# Mutating a minibinder against a ParD-like antitoxin

The target is the ParD-like antitoxin of a type II toxin-antitoxin system from Polynucleobacter.

Target sequence: MPKVIRLSQNLVMQAREVGGMEGRSPSQQIEYWVRLGKSAEDHSELTGQMLLDIVNAQAQQPNRH

Starting binder: MSEEELERILSEDLEEIRRVLKPYGGEEEVASRIFLGIPISRAVKAGIPIDEIFEMISEAMKRAKSPEEARENLAEVLRKLEEAVEEREAAQ

The predicted pose of the binder on its target:
């Protein structure tokens, strides 16, 4: 069974909870987060590669098995 | 509400989210924007002005003298934002 479905459901639950407090649907909340991140990139001269490097470093699991 | 109805609702939301996100680009680009957007959104909700957040990030990038320093500076900004959010949430 794909772990992506459970992780994605957790993201949806988070977006539903936060969005509900702001009067947004889960999809509107996710879109809001995407737009915020894009705005931060645009205002701060972040390069896409730099941001990807940070995301990949945080997603790394230093687990042998 | 039954467990089956909850799963159906979450699946419908997930499908809508995938549809909404499709025009925003590839999976890595979208994920990285969500990665930034979540802590910024939490900081705004905690009372930090969004203009101040953007300026913190911008100053961190402009102050950096190397790519390595820029990454360290961004990580520091995000940590400071998380700390500020945690202080506000603990005071509720």
């Amino acid at each position: 069974m794909p772990k992506v479905i459970r992780l994605s459901q957790n993201l949806v639950m988070q977006a539903r909870e936060v969005g509900g407090m702001e009067g947004r649907s889960p999809s509107q909340q996710i879109e809001y987060w995407v737009r915020l991140g894009k705005s931060a990139e645009d205002h701060s001269e972040l390069t896409g590669q730099m941001l990807l490097d940070i995301v990949n470093a945080q997603a790394q699991q230093p687990n042998r098995h | 509400m039954s467990e089956e109805e909850l799963e159906r609702i979450l699946s419908e939301d997930l499908e809508e989210i995938r549809r909404v996100l499709k025009p925003y680009g590839g999976e890595e680009e979208v994920a990285s924007r969500i990665f930034l957007g979540i802590p910024i959104s939490r900081a705004v909700k905690a009372g930090i002005p969004i203009d101040e957040i953007f300026e913190m990030i911008s100053e961190a990038m402009k102050r950096a003298k190397s790519p390595e320093e820029a990454r360290e500076n961004l990580a520091e900004v995000l940590r400071k934002l998380e700390e500020a959010v945690e202080e506000r949430e603990a005071a509720q």

All structures and binding effects described here come from computation rather than measurement.

## Round 1: valine 20 to tyrosine, arginine 33 to aspartate, lysine 45 to histidine

The predicted verdict on the Tyr20/Asp33/His45 variant is inconsequential. In helix 2, Asp33 trades a salt bridge with target Glu41 for one with Lys38, so a like charge remains nearby either way. Tyr20 adds contact with target Ser27, while His45 turns the salt bridge to target Glu22 into a hydrogen bond. The starting binder remains the parent sequence.

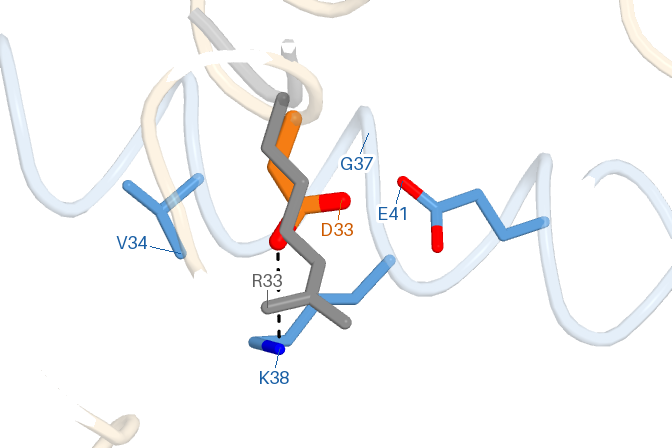
Arginine 33 to aspartate near target Lys38 and Glu41, with the old side chain gray, the new one orange and target residues blue. Each close-up shows one of several predicted models, with close polar atoms joined by dashes; a bond that most other predictions lack is treated as absent in the text.

## Round 2: isoleucine 17 to valine, arginine 33 to lysine

The Val17/Lys33 variant is predicted to bind more avidly than the parent sequence. Lys33 keeps the salt bridge to target Glu41 without bringing its charge close to Lys38, which may ease repulsion. In helix 1, the smaller Val17 retains target Ser27 and Ile30 but releases Val12 and Pro26. Both mutations are carried forward.

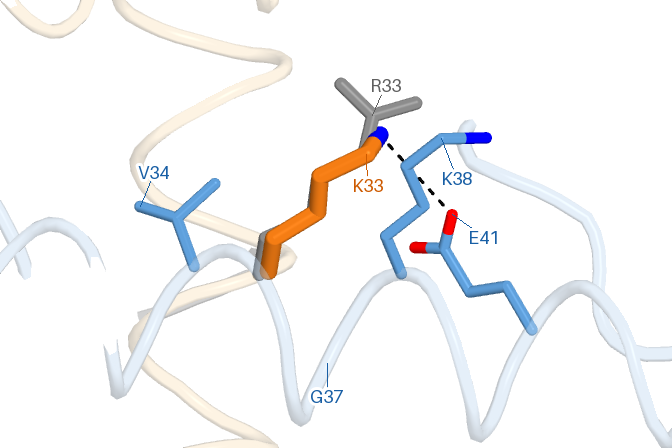
Arginine 33 to lysine near target Val34, Gly37, Lys38 and Glu41.

## Round 3: valine 20 to tyrosine, tyrosine 24 to arginine, alanine 31 to tryptophan

All told, this variant is expected to bind more weakly, and it is dropped. Binder Tyr24 hydrogen-bonds to target Glu31 and rests against Val34 and Arg35, whereas arginine finds no stable partner. Tyr20 only grazes target Glu31, and Trp31 exchanges target Ile5 for Leu7 and Leu11. Losing the ring at position 24 is a plausible cause.

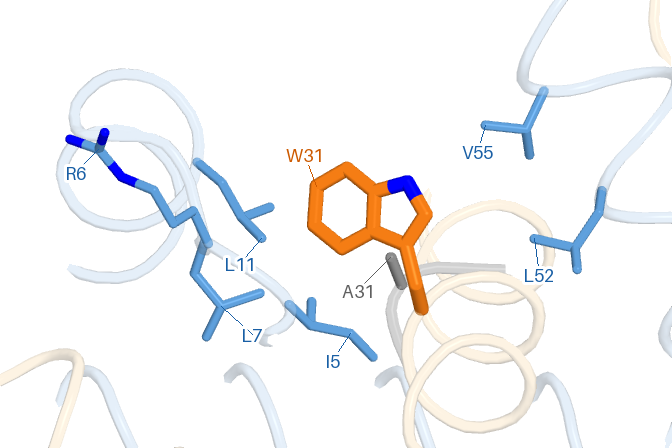
Alanine 31 to tryptophan near target Ile5, Leu7 and Leu11.

## Round 4: serine 32 to alanine, lysine 33 to arginine, isoleucine 34 to valine

These helix 2 mutations are computed to be detrimental and are discarded. The shorter Val34 no longer reaches the target's Ile30 and Val34, probably underfilling a hydrophobic patch. Ala32 swaps target Leu52 for Val55, and Arg33 keeps lysine's partners.

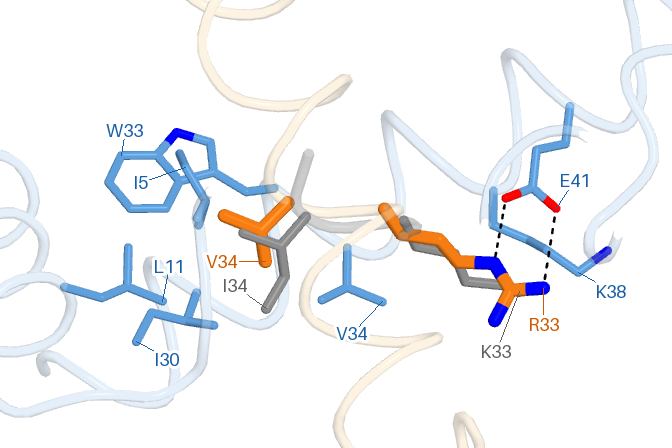
Lysine 33 to arginine and isoleucine 34 to valine near target Ile30, Trp33, Val34 and Glu41.

## Round 5: leucine 6 to glutamate, serine 41 to glycine

The Glu6/Gly41 variant is predicted to bind about as well as the parent sequence, which stands. Leu6 has no lasting contact, and Glu6 merely brushes target Arg16. Gly41 gives up only glancing contacts with target Gln29, Tyr32 and Trp33, so both positions seem peripheral.

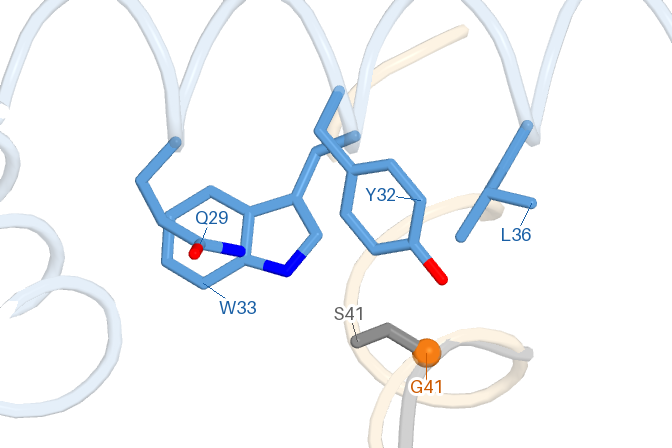
Serine 41 to glycine near target Gln29, Tyr32, Trp33 and Leu36.

## Round 6: leucine 10 to serine, valine 30 to isoleucine

Overall, the Ser10/Ile30 variant has weaker predicted binding and is set aside. In helix 1, Leu10 lies against target Gln9 and Met13, but small, polar serine reaches only Gln9. Position 30 skims target Leu7 and Val34 either way, making the lost methionine contact the likelier explanation.

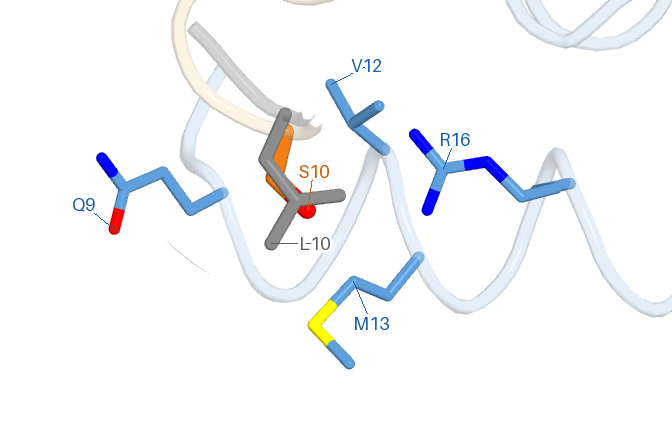
Leucine 10 to serine near target Gln9 and Met13.

## Round 7: arginine 18 to tryptophan, isoleucine 57 to methionine

The computed verdict on this pair is detrimental, so the parent sequence stays. Binder Arg18 touches target Leu7 and hydrogen-bonds to its backbone. Tryptophan does neither, perhaps because it lacks arginine's flexible reach. In helix 3, Met57 remains at the fringe of target Ala40 and Ser44 and just brushes Leu46.

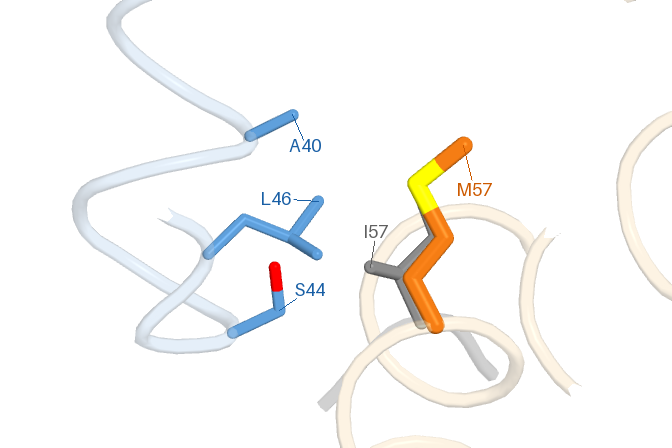
Isoleucine 57 to methionine near target Ala40, Ser44 and Leu46.

## Round 8: valine 17 to phenylalanine, arginine 18 to valine

The Phe17/Val18 variant is expected to bind less avidly than the parent sequence and is not kept. The ring adds contacts with target Leu7 and Pro26, but valine's side chain cannot hydrogen-bond to the Leu7 backbone. Either the extra bulk or the missing bond could be responsible.

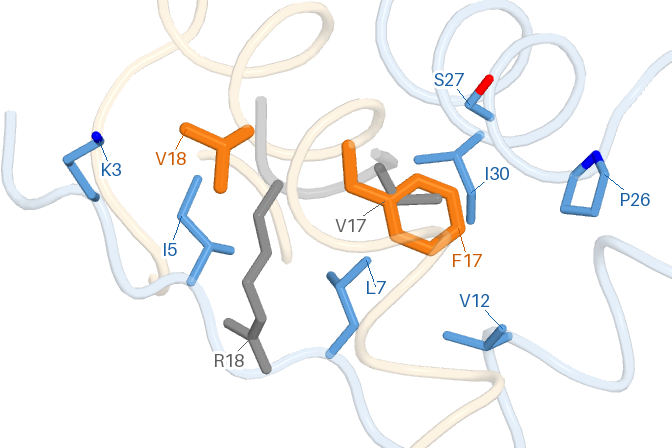
Valine 17 to phenylalanine and arginine 18 to valine near target Lys3, Leu7, Pro26 and Ile30.

## Round 9: valine 20 to arginine, glutamate 28 to alanine

On balance, the Arg20/Ala28 variant is predicted to bind no differently, leaving the parent sequence in place. Arg20 gains a salt bridge to target Glu31 and a hydrogen bond to Ser27, and Ala28 still touches target Leu52. However, binder Leu21 loses target Leu7 and Ile30, possibly cancelling the polar gains.

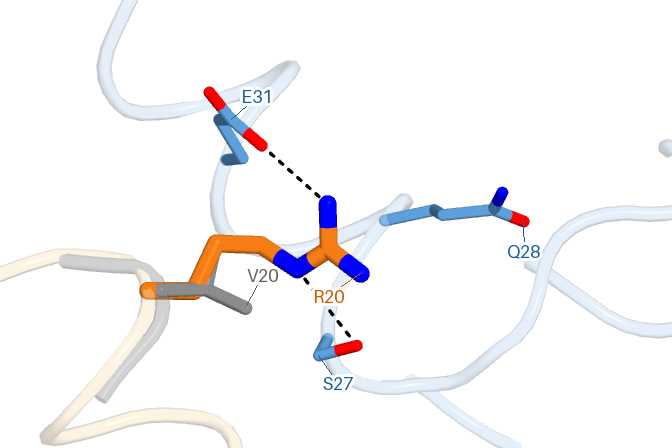
Valine 20 to arginine near target Ser27, Gln28 and Glu31.

## Round 10: valine 17 to isoleucine, proline 67 to lysine

The Ile17/Lys67 combination is modelled as detrimental and is dropped. Ile17 regains target Val12 and Pro26, while binder Glu27 and Ile34 lose target Leu7 and Ile5, respectively. Bulk at position 17 may disturb nearby packing. Position 67, in helix 4, lies outside the interface, though replacing its proline could affect the fold.

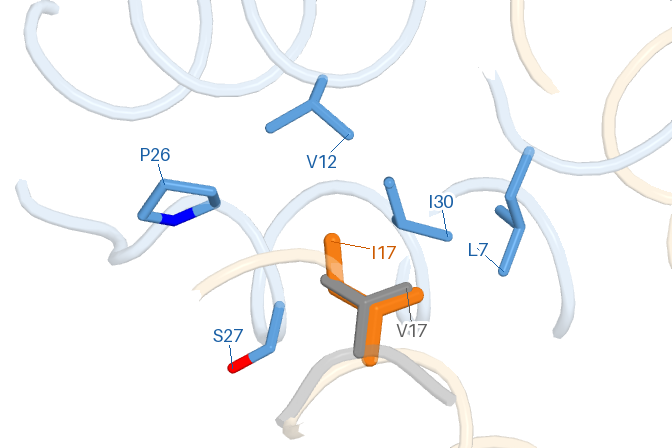
Valine 17 to isoleucine near target Val12, Pro26, Ser27 and Ile30.

## Round 11: aspartate 13 to glutamate, serine 32 to alanine, phenylalanine 54 to histidine

This variant is predicted to bind more avidly and becomes the parent sequence. Direct contacts hardly explain why: Glu13 keeps the salt bridge to target Arg16, Ala32 keeps target Leu51 but loses Leu52, and His54 meets target Ser39, Ala40 and His43 just as phenylalanine does. A smaller, polar ring may let helix 3 settle closer, since binder Ile57 now lies against target Ser44 and Leu46, but no mutation can be credited alone.

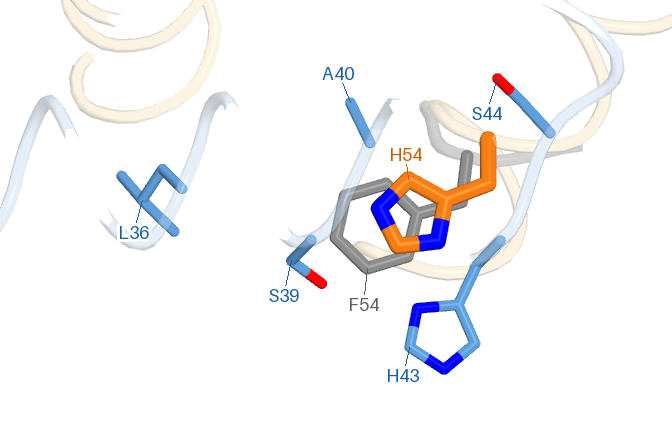
Phenylalanine 54 to histidine near target Ser39, Ala40 and His43.

## Round 12: glutamate 16 to proline, glutamate 28 to aspartate, lysine 45 to leucine

Taken together, these mutations weaken predicted binding and are discarded. Asp28 gains a salt bridge to target Arg6, but Leu45 forfeits the one to target Glu22. Pro16 loses only a light touch on target Ser27, yet proline may distort helix 1, where Arg18 and Tyr24 lose hydrogen bonds to target Leu7 and Glu31.

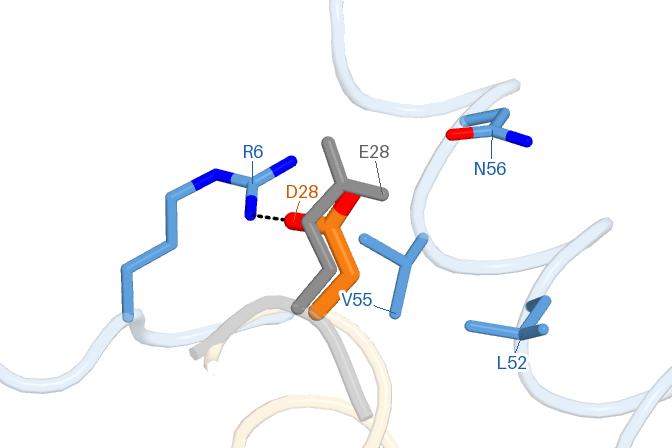
Glutamate 28 to aspartate near target Arg6, Leu52, Val55 and Asn56.

## Round 13: glutamate 16 to serine, tyrosine 24 to arginine

The predicted verdict on the Ser16/Arg24 variant is severely detrimental, and the parent sequence stands. Ser16 gives up a faint contact with target Ser27. Arg24 loses tyrosine's packing and its hydrogen bonds to target Glu31 and Arg35. Together with round 3, this suggests that Tyr24 is an anchor.

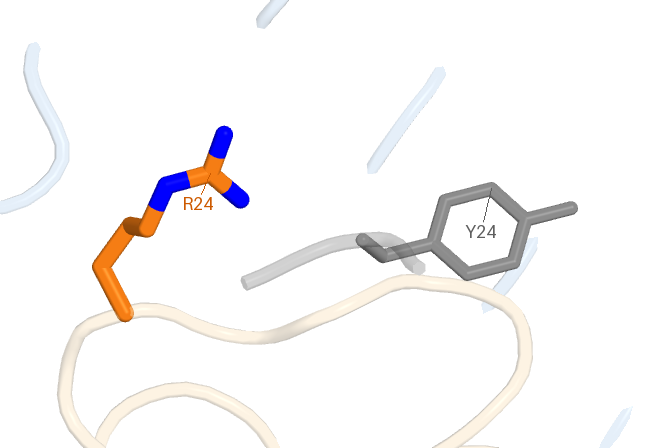
Tyrosine 24 to arginine, with the old binder laid onto the new pose and no target residue near enough to draw.

## Round 14: alanine 31 to serine, histidine 54 to phenylalanine, glutamate 82 to aspartate

This variant is expected to bind less avidly than the parent sequence and is set aside. Ser31 gains a hydrogen bond to the backbone of target Ile5, and position 82 stays clear of the target. Phe54 keeps histidine's partners, but nearby binder Ser58 and Met61 lose target Glu45 and Met50, respectively. This again hints that histidine seats helix 3 better.

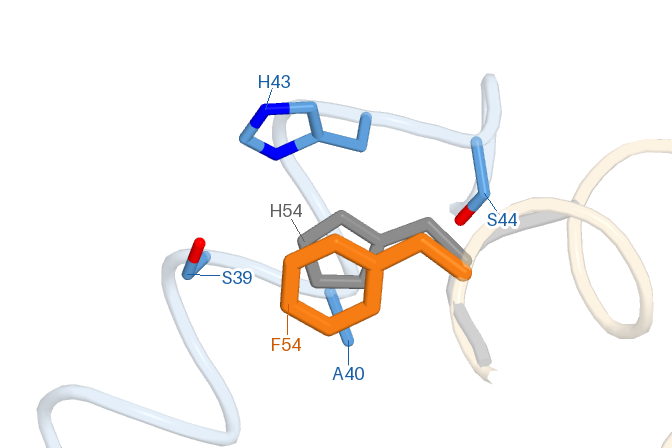
Histidine 54 to phenylalanine near target Ser39, Ala40, His43 and Ser44.

## Round 15: leucine 14 to glutamate, lysine 33 to arginine, serine 58 to alanine

All told, this variant is predicted to bind far more weakly, and it is dropped. Binder Leu14 nestles against target Leu7, Ser8 and Val12, a largely nonpolar surface that glutamate scarcely engages and probably suits poorly. Ala58 lacks the hydroxyl to bond with the backbone of target Glu45, while Arg33 preserves lysine's contacts.

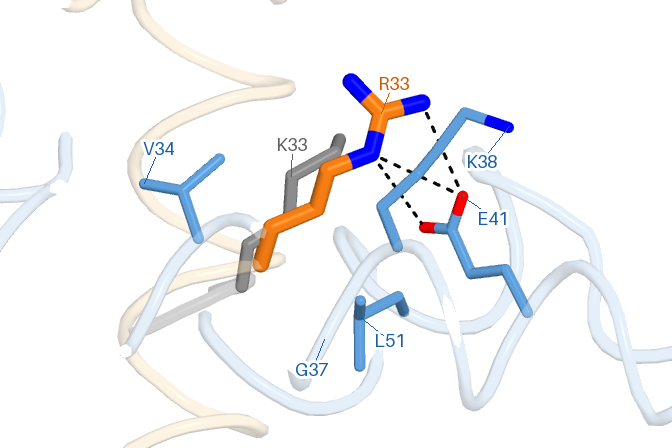
Lysine 33 to arginine near target Val34, Gly37, Lys38 and Glu41.

## Round 16: phenylalanine 35 to glutamate, arginine 71 to phenylalanine

The Glu35/Phe71 pair is computed to be detrimental and is not kept. Glu35 hydrogen-bonds to the backbone of target Ile5 but abandons Pro2, Lys3 and Val55, and the bond may not repay the lost aromatic packing. In helix 4, Phe71 retains target Ile54 and loses Met1.

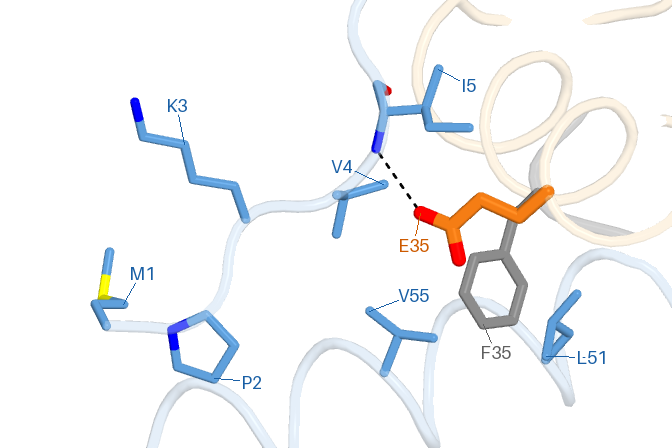
Phenylalanine 35 to glutamate near target Pro2, Lys3, Ile5 and Val55.

## Round 17: glutamate 16 to leucine, lysine 33 to asparagine, isoleucine 38 to phenylalanine

This variant is predicted to bind far less avidly than the parent sequence, which is retained. It cannot be placed reliably on the target, so its contacts are unknown. Neutral asparagine cannot replace the salt bridge to target Glu41, and Phe38 might crowd target Trp33, which Ile38 touches. Leu16 replaces a residue that only grazes target Ser27.

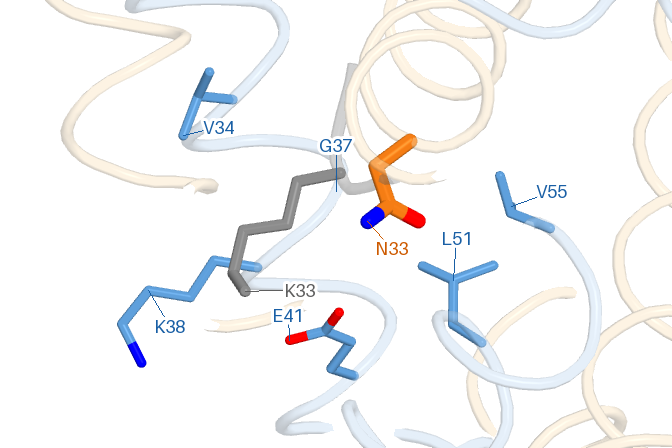
Lysine 33 to asparagine near target Lys38 and Glu41, with the variant laid onto the earlier design's pose.

## Round 18: glutamate 7 to aspartate, leucine 14 to alanine, histidine 54 to glutamate

Overall, this variant has much weaker predicted binding and is discarded. The shorter Asp7 loses the hydrogen bond to target Gln9, and Ala14 makes none of leucine's contacts. Glu54 still touches target Ala40 and His43 and hydrogen-bonds to Ser39. As in round 15, removing Leu14 is a likely contributor.

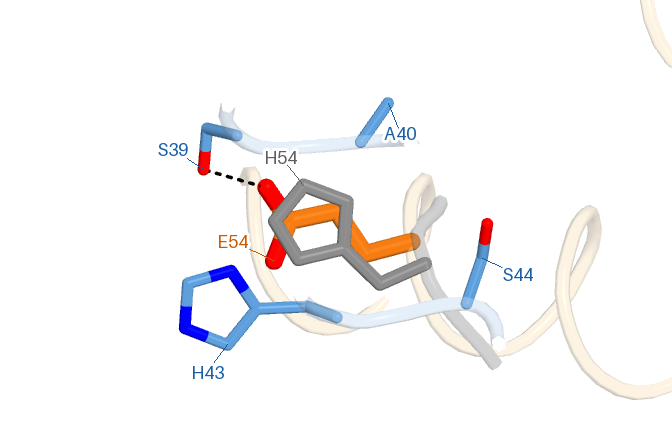
Histidine 54 to glutamate near target Ser39, Ala40, His43 and Ser44.

## The final design and what the target wants

The best design comes from round 11 and is predicted to bind far better than the start. It carries Glu13, Val17, Ala32, Lys33 and His54.

Final binder: MSEEELERILSEELEEVRRVLKPYGGEEEVAAKIFLGIPISRAVKAGIPIDEIHEMISEAMKRAKSPEEARENLAEVLRKLEEAVEEREAAQ

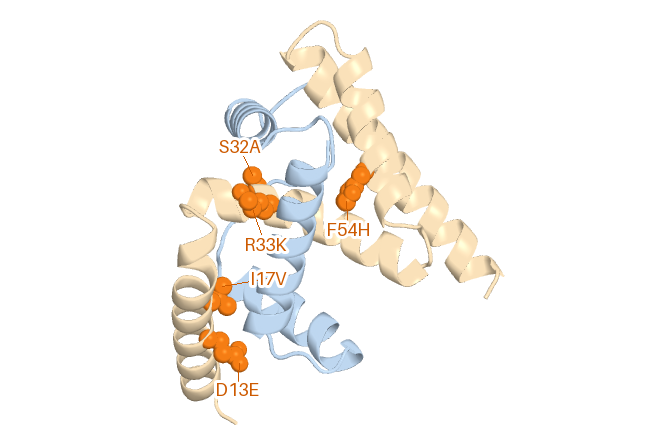
The final complex, with the target pale blue, the binder pale orange and side chains that differ from the start as orange spheres.

Because mutations are tested in groups, preferences at single positions are inferences. The predictions favor hydrophobic side chains of matched size: binder Leu10 against target Met13, Leu14 against Leu7 and Val12, a compact Val17 against Ile30, Ile34 against Ile30 and Trp33, and Phe35 against Ile5 and Val55.

Around these, they favor well-placed polar groups: binder Tyr24 at target Glu31 and Arg35, Arg18 and Ser58 at the target backbone, and His54 beside target Ser39 and His43. Binder Glu13, Lys33 and Lys45 complement the charges of target Arg16, Glu41 and Glu22, respectively, while binder positions 6 and 41 appear tolerant.

The predictions discourage shrinking or charging the binder's hydrophobic anchors, enlarging Val17, replacing Arg18 or Tyr24, and putting proline within helix 1. A new salt bridge or hydrogen bond is not expected to help when it comes at the cost of established packing.